The target is a DUF3224 domain-containing protein.

Target sequence: MKSLLLFALFSATLFAQAPKGKTMHATGSFEVKLTPQQSTSETTPDPTRGRMSIDKHFHGALEGTSLGEMLSGGNPATGSAGYVAIERVTGTLDGKSGSFLLQHSATMHAGQFSLTITVIPGSGTGELVGLAGSMNIVIEGGKHSYTFEYTLP

Starting nanobody, numbered sequentially along its chain: QVQLQESGGGLVQPGGSLRLSCAASGGTIDGWALSWVRQAPGEGREWVSSINLLIDMTFYADSVKGRFTIARDNVKNTLYLLMDSLKSDDTAVYYCAKQSNTYSFRNVKHWGQGTQVTVSS

Backbone model:
């Protein structure tokens, strides 16, 4: 019997009707303070790993603050490093109020560096429920700038 | 776009010191990461040192640790490599590099032209 075809059509219809809005482009600047933190779970520190708190102030299309944590690690002998971070942003995005989580993943190996920063799906609150997107950081002239490409339902 | 120009290479005796400079123009000496890389005759490029500007940490290859220091001067818009206790194995062309992103989410890497360092008695 062809019951699987009905399931496939139902599933495809649901995905085709997903409430994805137009891709929006938000830009601005930020200040960031990173403060080293001690591990609370180790009696002997591992010098190849680090922990920092994140405190940011955003300006521009995104206006607000964030708090978060960064974990880093590496092998200095090979020029290898990476970090992950999670931060909660609270404020307004293009005039819409709420909060959301950003997740960072970065690697460096032998002078090659990459970074991704994305909204954690489902983390939006208030007027930012359903927020999805990715953020880019540009550092030029001693200034931290962001470009945030996002959708709202 | 940013252009990078190295200088400060030359001939030096073993145990001597040099300071390499990498001056930026058309842009700034910042971004995500700044690096020194070297290439000895007949060999591939070898990573030497980096500043990761996102986490404010510096890194050194094992072969140069304790002898070389990477530094940045934002006022002079210049990256430095301070090289002490030079050995014949440090003989190479030294390149600086800048890795950054654009507002269009493109990763870009800029290289300098290189400066020759020769360590011989």
């Amino acid at each position: 019997m062809k019951s699987l075809l009905l399931f496939a059509l139902f599933s495809a219809t649901l995905f085709a009707q997903a409430p994805k809005g137009k891709t929006m482009h938000a830009t601005g600047s930020f200040e960031v303070k990173l403060t080293p933190q001690q591990s609370t779970s180790e009696t002997t520190p591992d010098p190849t790993r680090g922990r920092m708190s994140i405190d940011k102030h955003f300006h521009g299309a995104l206006e607000g603050t964030s708090l978060g944590e960064m974990l880093s690690g590496g092998n200095p002998a090979t020029g290898s490093a990476g970090y992950v971070a999670i931060e909660r942003v609270t404020g307004t995005l293009d005039g819409k109020s709420g909060s959301f989580l950003l997740q960072h993943s970065a690697t460096m190996h032998a002078g090659q560096f990459s970074l991704t920063i994305t909204v954690i799906p489902g983390s939006g609150t208030g007027e930012l429920v359903g927020l999805a997107g990715s953020m880019n950081i540009v550092i030029e002239g001693g200034k931290h700038s962001y470009t945030f490409e996002y959708t709202l339902p | 776009q940013v252009q990078l120009q190295e200088s400060g290479g030359g001939l030096v005796q073993p145990g001597g010191s040099l300071r390499l400079s990498c001056a930026a123009s058309g842009g700034t000496i910042d971004g995500w990461a700044l690096s020194w890389v070297r290439q000895a005759p007949g060999e591939g490029r070898e990573w030497v040192s980096s500043i990761n500007l996102l986490i404010d940490m510096t890194f050194y290859a094992d072969s140069v640790k304790g002898r070389f220091t990477i530094a940045r001067d934002n006022v002079k818009n210049t990256l430095y490599l301070l090289m002490d206790s030079l050995k014949s194995d440090d003989t190479a062309v030294y390149y600086c590099a800048k890795q950054s992103n654009t507002y269009s989410f493109r990763n870009v890497k800029h290289w300098g032209q290189g400066t020759q360092v020769t360590v011989s008695s």

All structures and binding effects described here are computed predictions, and none has been measured.

## Round 1: Positions 27, 35 and 105

The nanobody mutations p.Gly27His + p.Ser35Met + p.Phe105Tyr are predicted to be harmful relative to the starting design. In CDR1, Gly27 and Ser35 originally just graze the target, while Phe105 in CDR3 lies across target Ser134, Met135, Asn136, Thr147 and Glu149. All three replacements add bulk, but the variant cannot be placed reliably on the target, so the cause remains open.

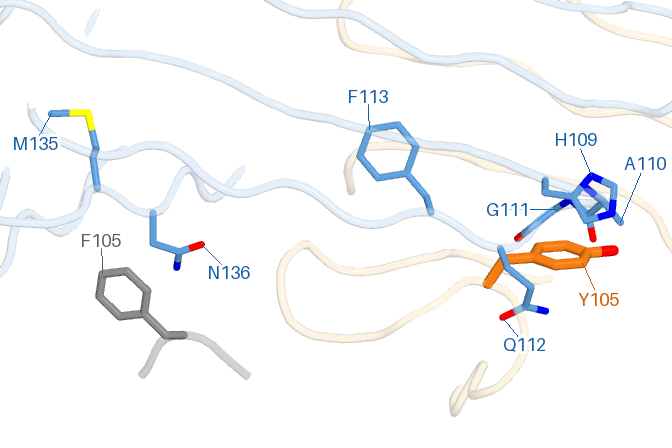
Mutation p.Phe105Tyr is overlaid on the earlier pose, with the old side chain gray, the new one orange and target residues, including Met135 and Asn136, blue. The close-ups each come from a single predicted structure, whose polar contacts are dashed; only those that persist from model to model count as bonds in the text.

## Round 2: Positions 31, 54 and 59

With p.Gly31Ser + p.Leu54Val + p.Phe59Leu, predicted affinity is much lower. In the starting design, Gly31 forms a backbone-to-backbone hydrogen bond with target Ile139. In CDR2, Leu54 meets target Phe113, and Phe59 covers target Pro76, Ala81 and Met108. Smaller side chains might loosen this packing, though the variant yields no dependable structure to check.

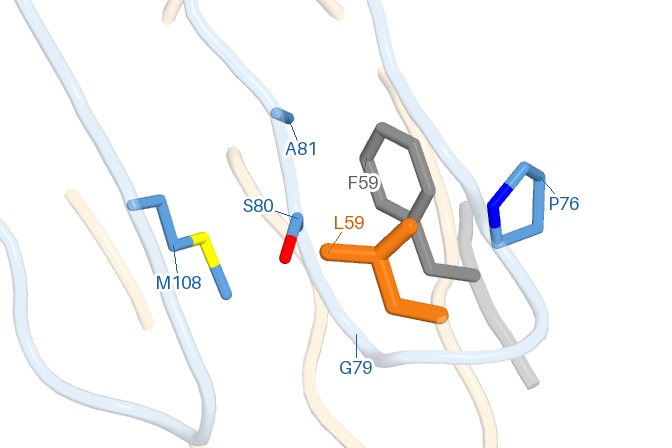
Mutation p.Phe59Leu is shown with target Pro76, Ala81 and Met108.

## Round 3: Positions 28, 35 and 50

The calculation disfavors p.Thr28Val + p.Ser35Tyr + p.Ser50Thr. Thr28 in CDR1 hydrogen-bonds to target Glu140 and the backbone of Gly141, and valine keeps its shape but lacks its hydroxyl. The other mutations enlarge serines beside target Gly111 and Met108. The new arrangement is uncertain, and any of the three could be responsible.

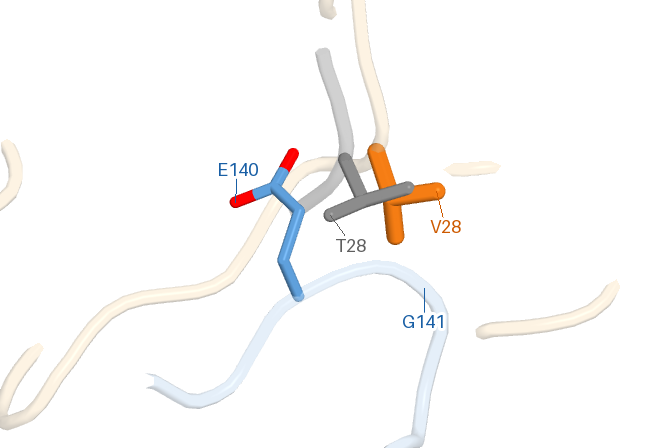
Mutation p.Thr28Val is overlaid on the earlier pose beside target Glu140 and Gly141.

## Round 4: Position 50

On its own, p.Ser50Tyr comes out far behind in the prediction. Ser50 in CDR2 already reaches target Met108 with a very short side chain. A phenol ring probably needs more room than this site offers, an inference from the starting structure, since the variant has no well-defined placement.

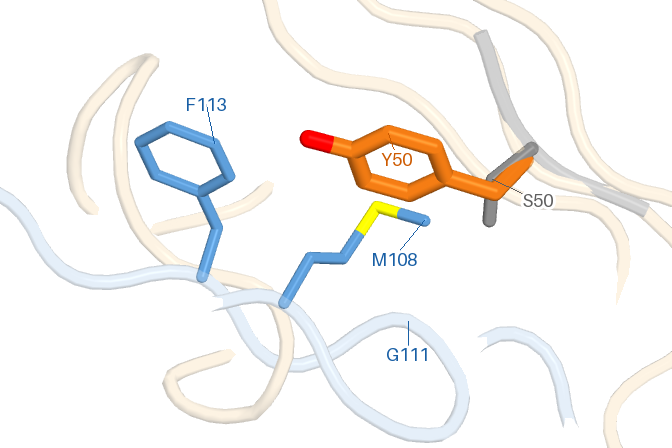
Mutation p.Ser50Tyr is overlaid on the earlier pose with target Met108, Gly111 and Phe113.

## Round 5: Positions 28, 101 and 109

The combination p.Thr28Ala + p.Asn101Leu + p.Lys109Ser is computed to be strongly unfavorable. Each original residue makes hydrogen bonds: Thr28 to target Glu140 and Gly141, and, in CDR3, Asn101 to target Asn136 and Lys109 to the backbone of target Gly111. Alanine and leucine side chains cannot make such bonds, and serine lacks the reach of lysine. Losing several polar links together is a plausible cause, although the new contacts cannot be assigned.

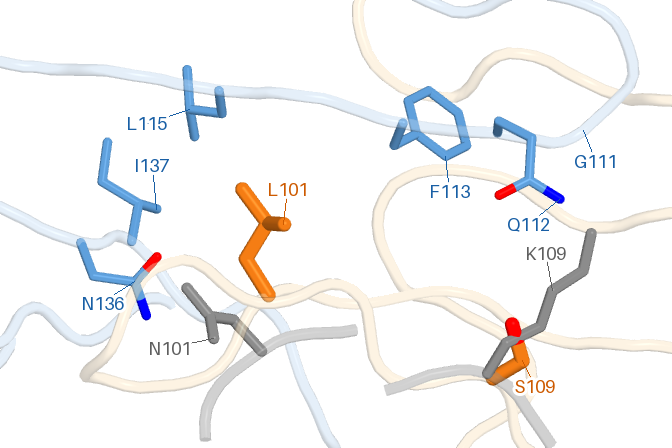
Mutations p.Asn101Leu + p.Lys109Ser are shown with target Gly111, Gln112 and Asn136.

## Round 6: Positions 30, 50 and 103

Predicted affinity is far lower for p.Asp30Arg + p.Ser50Asp + p.Tyr103Phe. Asp30 in CDR1 sits near the like charge of target Glu140, so arginine looks attractive, but the aspartate also hydrogen-bonds to the backbone of target Gly141 and Gly142. Meanwhile, Asp50 would bring a charge beside the target's nonpolar Met108, and Tyr103 in CDR3 loses its hydroxyl. These possible costs cannot be separated, and no trustworthy complex emerges.

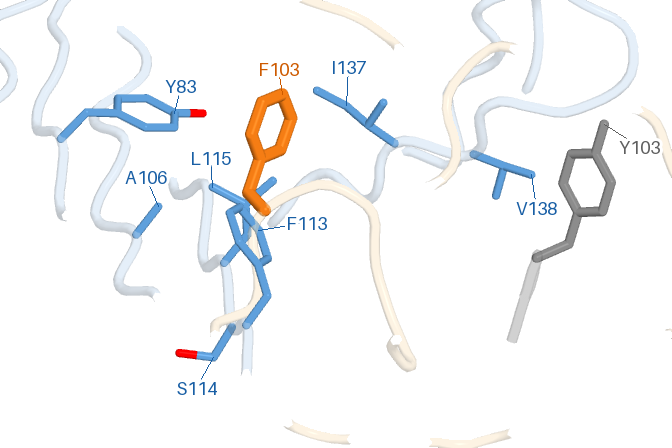
Mutation p.Tyr103Phe is overlaid on the earlier pose, with target residues including Leu115, Ile137 and Val138.

## Round 7: Positions 35, 52 and 99

The set p.Ser35Asp + p.Asn52Phe + p.Gln99Ala is predicted to be harmful. Asn52 in CDR2 and Gln99 in CDR3 both rest against target Phe113, and Gln99 also meets target Gln112. The mutations enlarge one neighbor of that ring, shorten another and add a charge near target Gly111. This may spoil the fit, but the variant's position is too uncertain to tell.

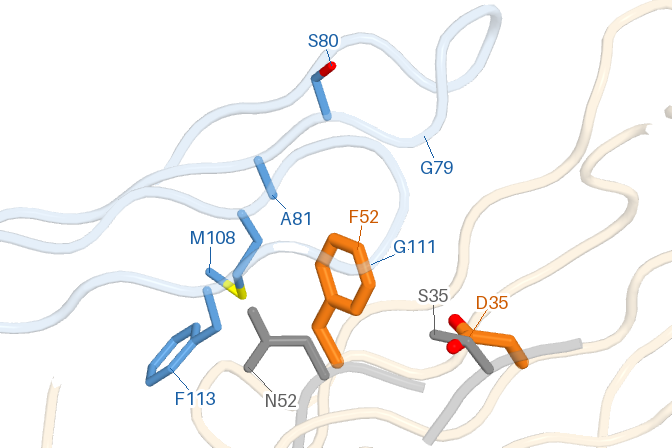
Mutations p.Asn52Phe + p.Ser35Asp are shown with target Met108, Gly111 and Phe113.

## Round 8: Position 103

Taken alone, p.Tyr103Phe is disfavored by the calculation. Tyr103 lies against target Val138 and Ser145, a partly polar surface that may prefer a side chain with a polar tip. No hydrogen bond is seen for the hydroxyl, however, and the variant's contacts are unresolved. The starting design remains the best design so far.

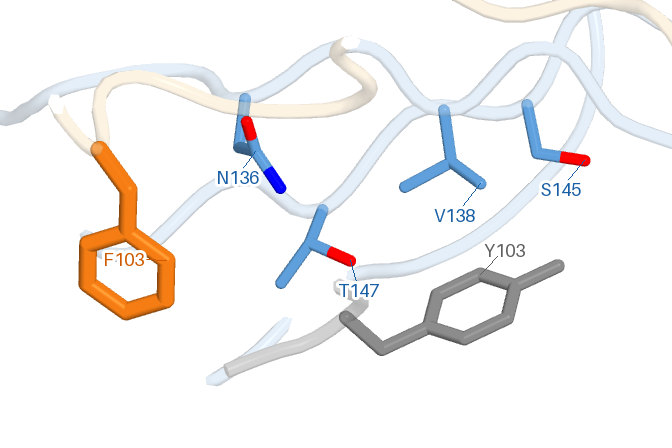
Mutation p.Tyr103Phe is overlaid on the earlier pose with target Val138, Ser145 and Thr147.

## Round 9: Positions 32, 103 and 105

The variant p.Trp32Leu + p.Tyr103Arg + p.Phe105Gly comes out ahead in the prediction and becomes the best design so far. In CDR1, Leu32 keeps only the tryptophan's contact with target Phe113. Arg103 exchanges the tyrosine's packing for a hydrogen bond from its own backbone to target Asn136, and Gly105 merely brushes that residue.

Elsewhere, nanobody Trp47, Ile55 and Phe59 gain contacts with target Ala77, Ser72 and Gly79, respectively, while some packing against target Met108 and Phe113 disappears. The nanobody seems to settle differently, but with so much lost, the contacts do not explain the gain.

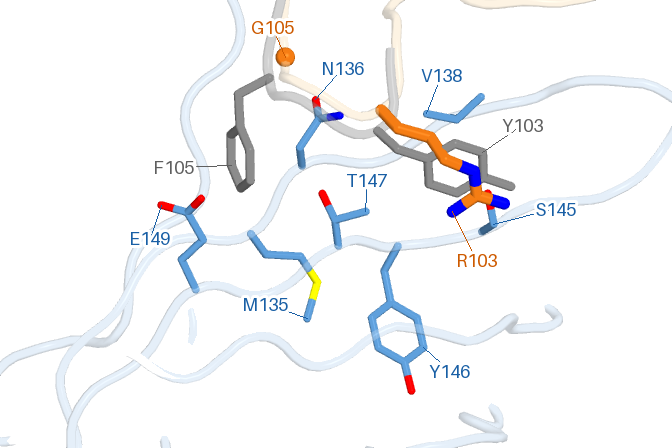
Mutations p.Tyr103Arg + p.Phe105Gly are shown with target Asn136, Val138, Thr147 and Glu149.

## Round 10: Position 32

The reversal p.Leu32Trp is predicted to be helpful. Where leucine reaches only target Phe113, tryptophan spans Phe113, Ser114 and Leu115 and hydrogen-bonds to the backbone of target Ile137. Nanobody Asn52 also regains its contact with target Phe113. An indole offers both a broad nonpolar face and a hydrogen-bond donor, which probably suits this site and suggests that round 9 gains despite its leucine. Trp32 is carried forward with Arg103 and Gly105.

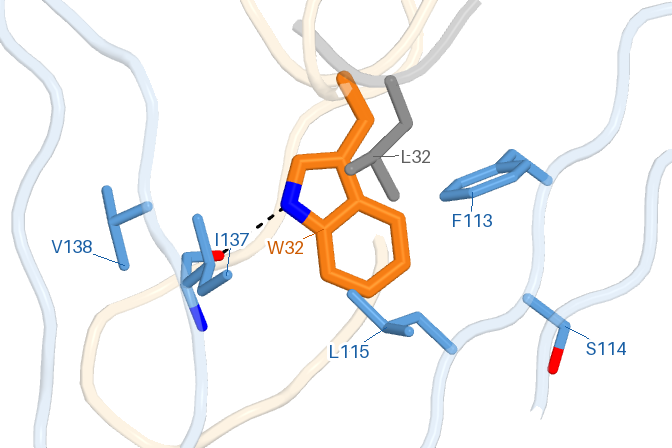
Mutation p.Leu32Trp is shown with target Phe113, Ser114, Leu115 and Ile137.

## Round 11: Positions 35, 57 and 104

Against the best design so far, p.Ser35Leu + p.Met57Trp + p.Ser104His is computed to be unfavorable. In CDR2, Trp57 lies against target Ser72 and Gly73, whereas the methionine meets target Met52. Leu35 finds no lasting partner, and His104 in CDR3 only skims target Asn136. Meanwhile, nanobody Trp32, Leu54 and Ile55 lose contact with target Ser114, Ile137 and Leu34, respectively. Despite gains at nanobody Thr28 and Phe59, the added bulk may disturb more useful packing than it creates.

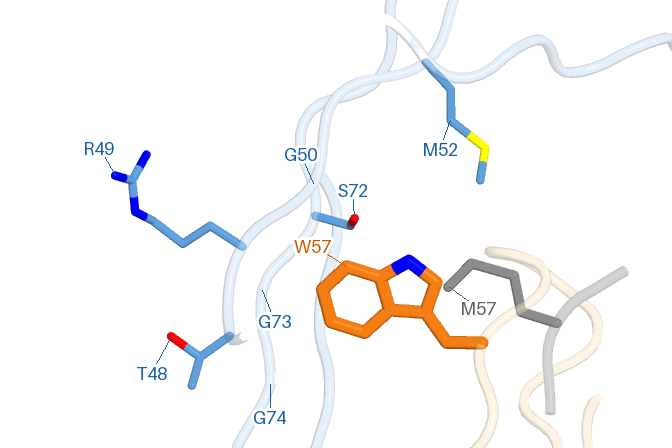
Mutation p.Met57Trp is shown with target Met52, Ser72 and Gly73.

## Round 12: Position 52

The calculation strongly disfavors p.Asn52Val. Asparagine rests against target Phe113, whereas valine contacts target Met108 instead. Nanobody Asn107 gains a hydrogen bond to the target backbone, but Trp47, Ile55 and Met57 lose their contacts with target Ala110, Leu34 and Met52. A branched, nonpolar side chain here appears to shift the seating of CDR2, even though its target neighbors are hydrophobic. Asn52 stays.

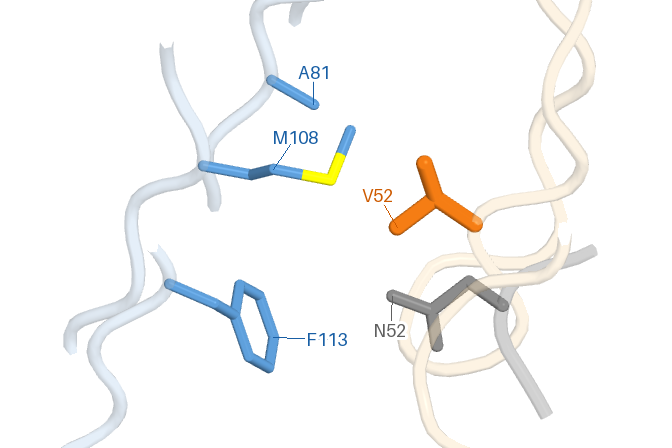
Mutation p.Asn52Val is shown with target Ala81, Met108 and Phe113.

## Round 13: Positions 101, 105 and 109

Predicted affinity is higher with p.Asn101Arg + p.Gly105Phe + p.Lys109Phe, and all three CDR3 mutations are carried forward. Asn101, which in the preceding design bonds to the backbone of target Ile137, gives way to an arginine that hydrogen-bonds to target Asn136. The restored Phe105 covers target Ser134, Met135, Asn136 and Glu149, a strand surface that glycine hardly reaches. Phe109 replaces the lysine's hydrogen bond to target Gln112 with packing against the same residue.

Together, these contacts appear to outweigh the loosening of nanobody Arg103 from target Thr147 and of nanobody Met57 from target Met52. No single mutation can take the credit.

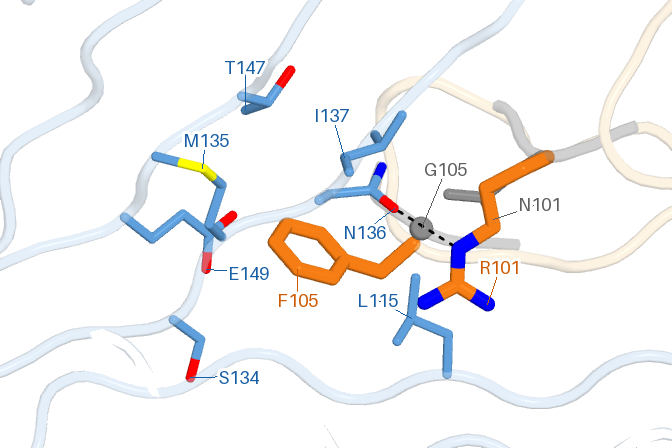
Mutations p.Gly105Phe + p.Asn101Arg are shown with target Ser134, Met135, Asn136 and Glu149.

## Round 14: Position 99

The mutation p.Gln99Phe is predicted to be very harmful. Glutamine both leans on target Phe113 and hydrogen-bonds to its backbone, and phenylalanine keeps only the packing. Although nanobody Arg101 gains a bond to the backbone of target Leu115, nanobody Trp47, Leu54 and Phe59 part from target Ala110, Ile139 and Met108. The missing amide and the larger ring probably both contribute, and Gln99 is retained.

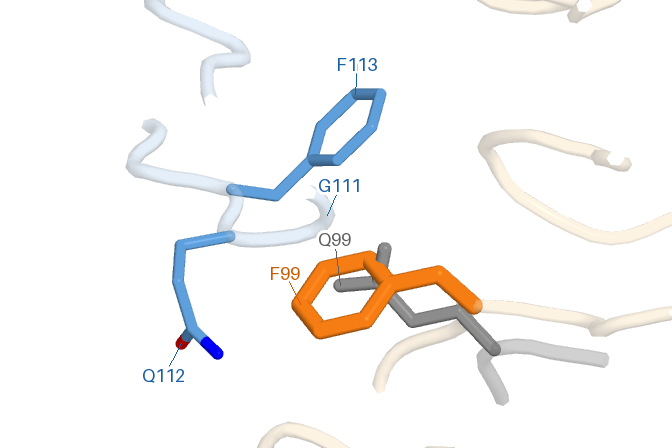
Mutation p.Gln99Phe is shown with target Gly111, Gln112 and Phe113.

## Round 15: Position 103

With p.Arg103Tyr, predicted affinity is essentially unchanged. Arginine now makes only glancing contact with the target. Tyrosine settles against target Val138 and Thr147 and hydrogen-bonds to the latter through its own backbone, yet this closer fit brings no computed advantage. The best design so far keeps Arg103.

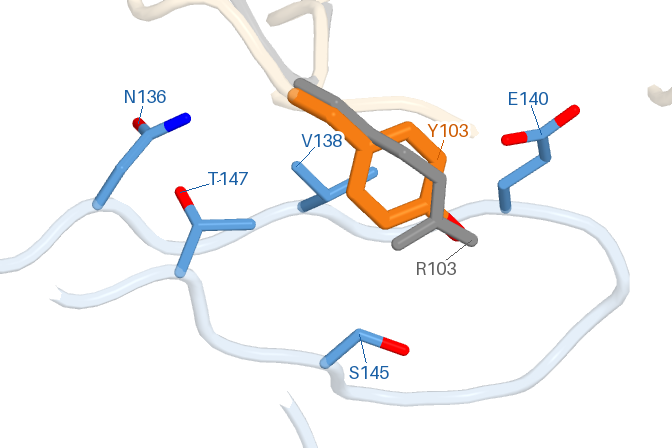
Mutation p.Arg103Tyr is shown with target Val138, Ser145 and Thr147.

## Round 16: Position 57

The mutation p.Met57Val is predicted to be harmless, with no clear gain. Neither side chain holds a lasting contact with the target in this design, which probably explains why the exchange matters so little. Met57 stays.

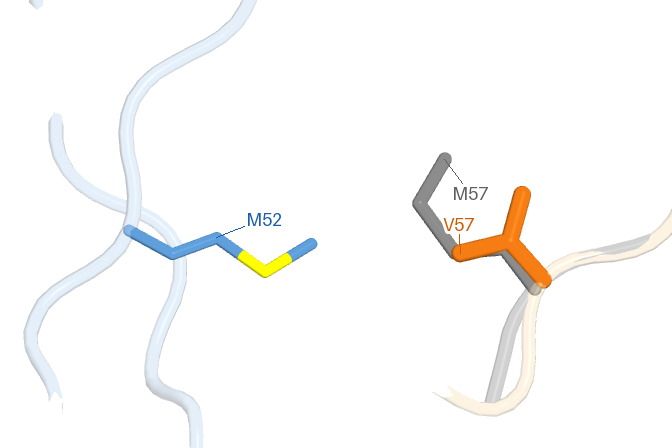
Mutation p.Met57Val is shown with target Met52.

## What the predictions favor

The best design overall is that of round 13, which comes out far ahead of the start in the prediction and differs from it by p.Asn101Arg + p.Tyr103Arg + p.Lys109Phe.

Final sequence: QVQLQESGGGLVQPGGSLRLSCAASGGTIDGWALSWVRQAPGEGREWVSSINLLIDMTFYADSVKGRFTIARDNVKNTLYLLMDSLKSDDTAVYYCAKQSRTRSFRNVFHWGQGTQVTVSS

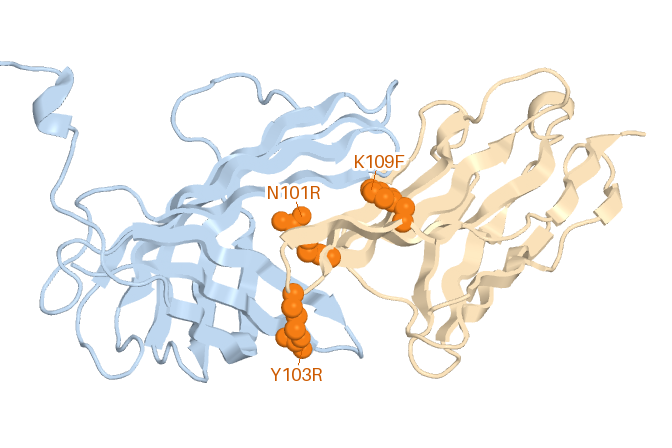
The whole final complex is shown with the target pale blue, the nanobody pale orange and the side chains that differ from the start as orange spheres.

The predictions favor a nanobody that surrounds target Phe113 and hydrogen-bonds to the nearby strand backbone. Single mutations give the clearest support to a large aromatic donor at Trp32, a compact amide at Asn52 and a longer amide at Gln99. In the modelled complex, nanobody Thr28, Asp30 and Gly31 also bond to the target backbone from Ile139 to Gly142, while nanobody Trp47, Leu54, Ile55 and Phe59 supply nonpolar packing. None of these supporting residues is tested alone.

In CDR3, the favored pairing is a long hydrogen-bond donor, Arg101, at target Asn136 and an aromatic ring, Phe109, at target Gln112. Since restoring Tyr103 changes little, this pair appears sufficient for the net gain, though their shares are unknown. Position 103 accepts tyrosine or arginine, both polar at the tip, and position 57 accepts methionine or valine. Phe105 covers a broad surface, but its own value is unsettled, because both its removal and its return occur in favored combinations.

The calculations argue most directly against tyrosine at nanobody position 50, valine at 52, leucine at 32 and phenylalanine at 99 or, in the starting design, at 103. Small serines remain the safest choice at 35 and 50, although the evidence at 35 comes only from combined mutations. Around target Met108 and Phe113, the predictions favor keeping these polar side chains over adding hydrophobic bulk.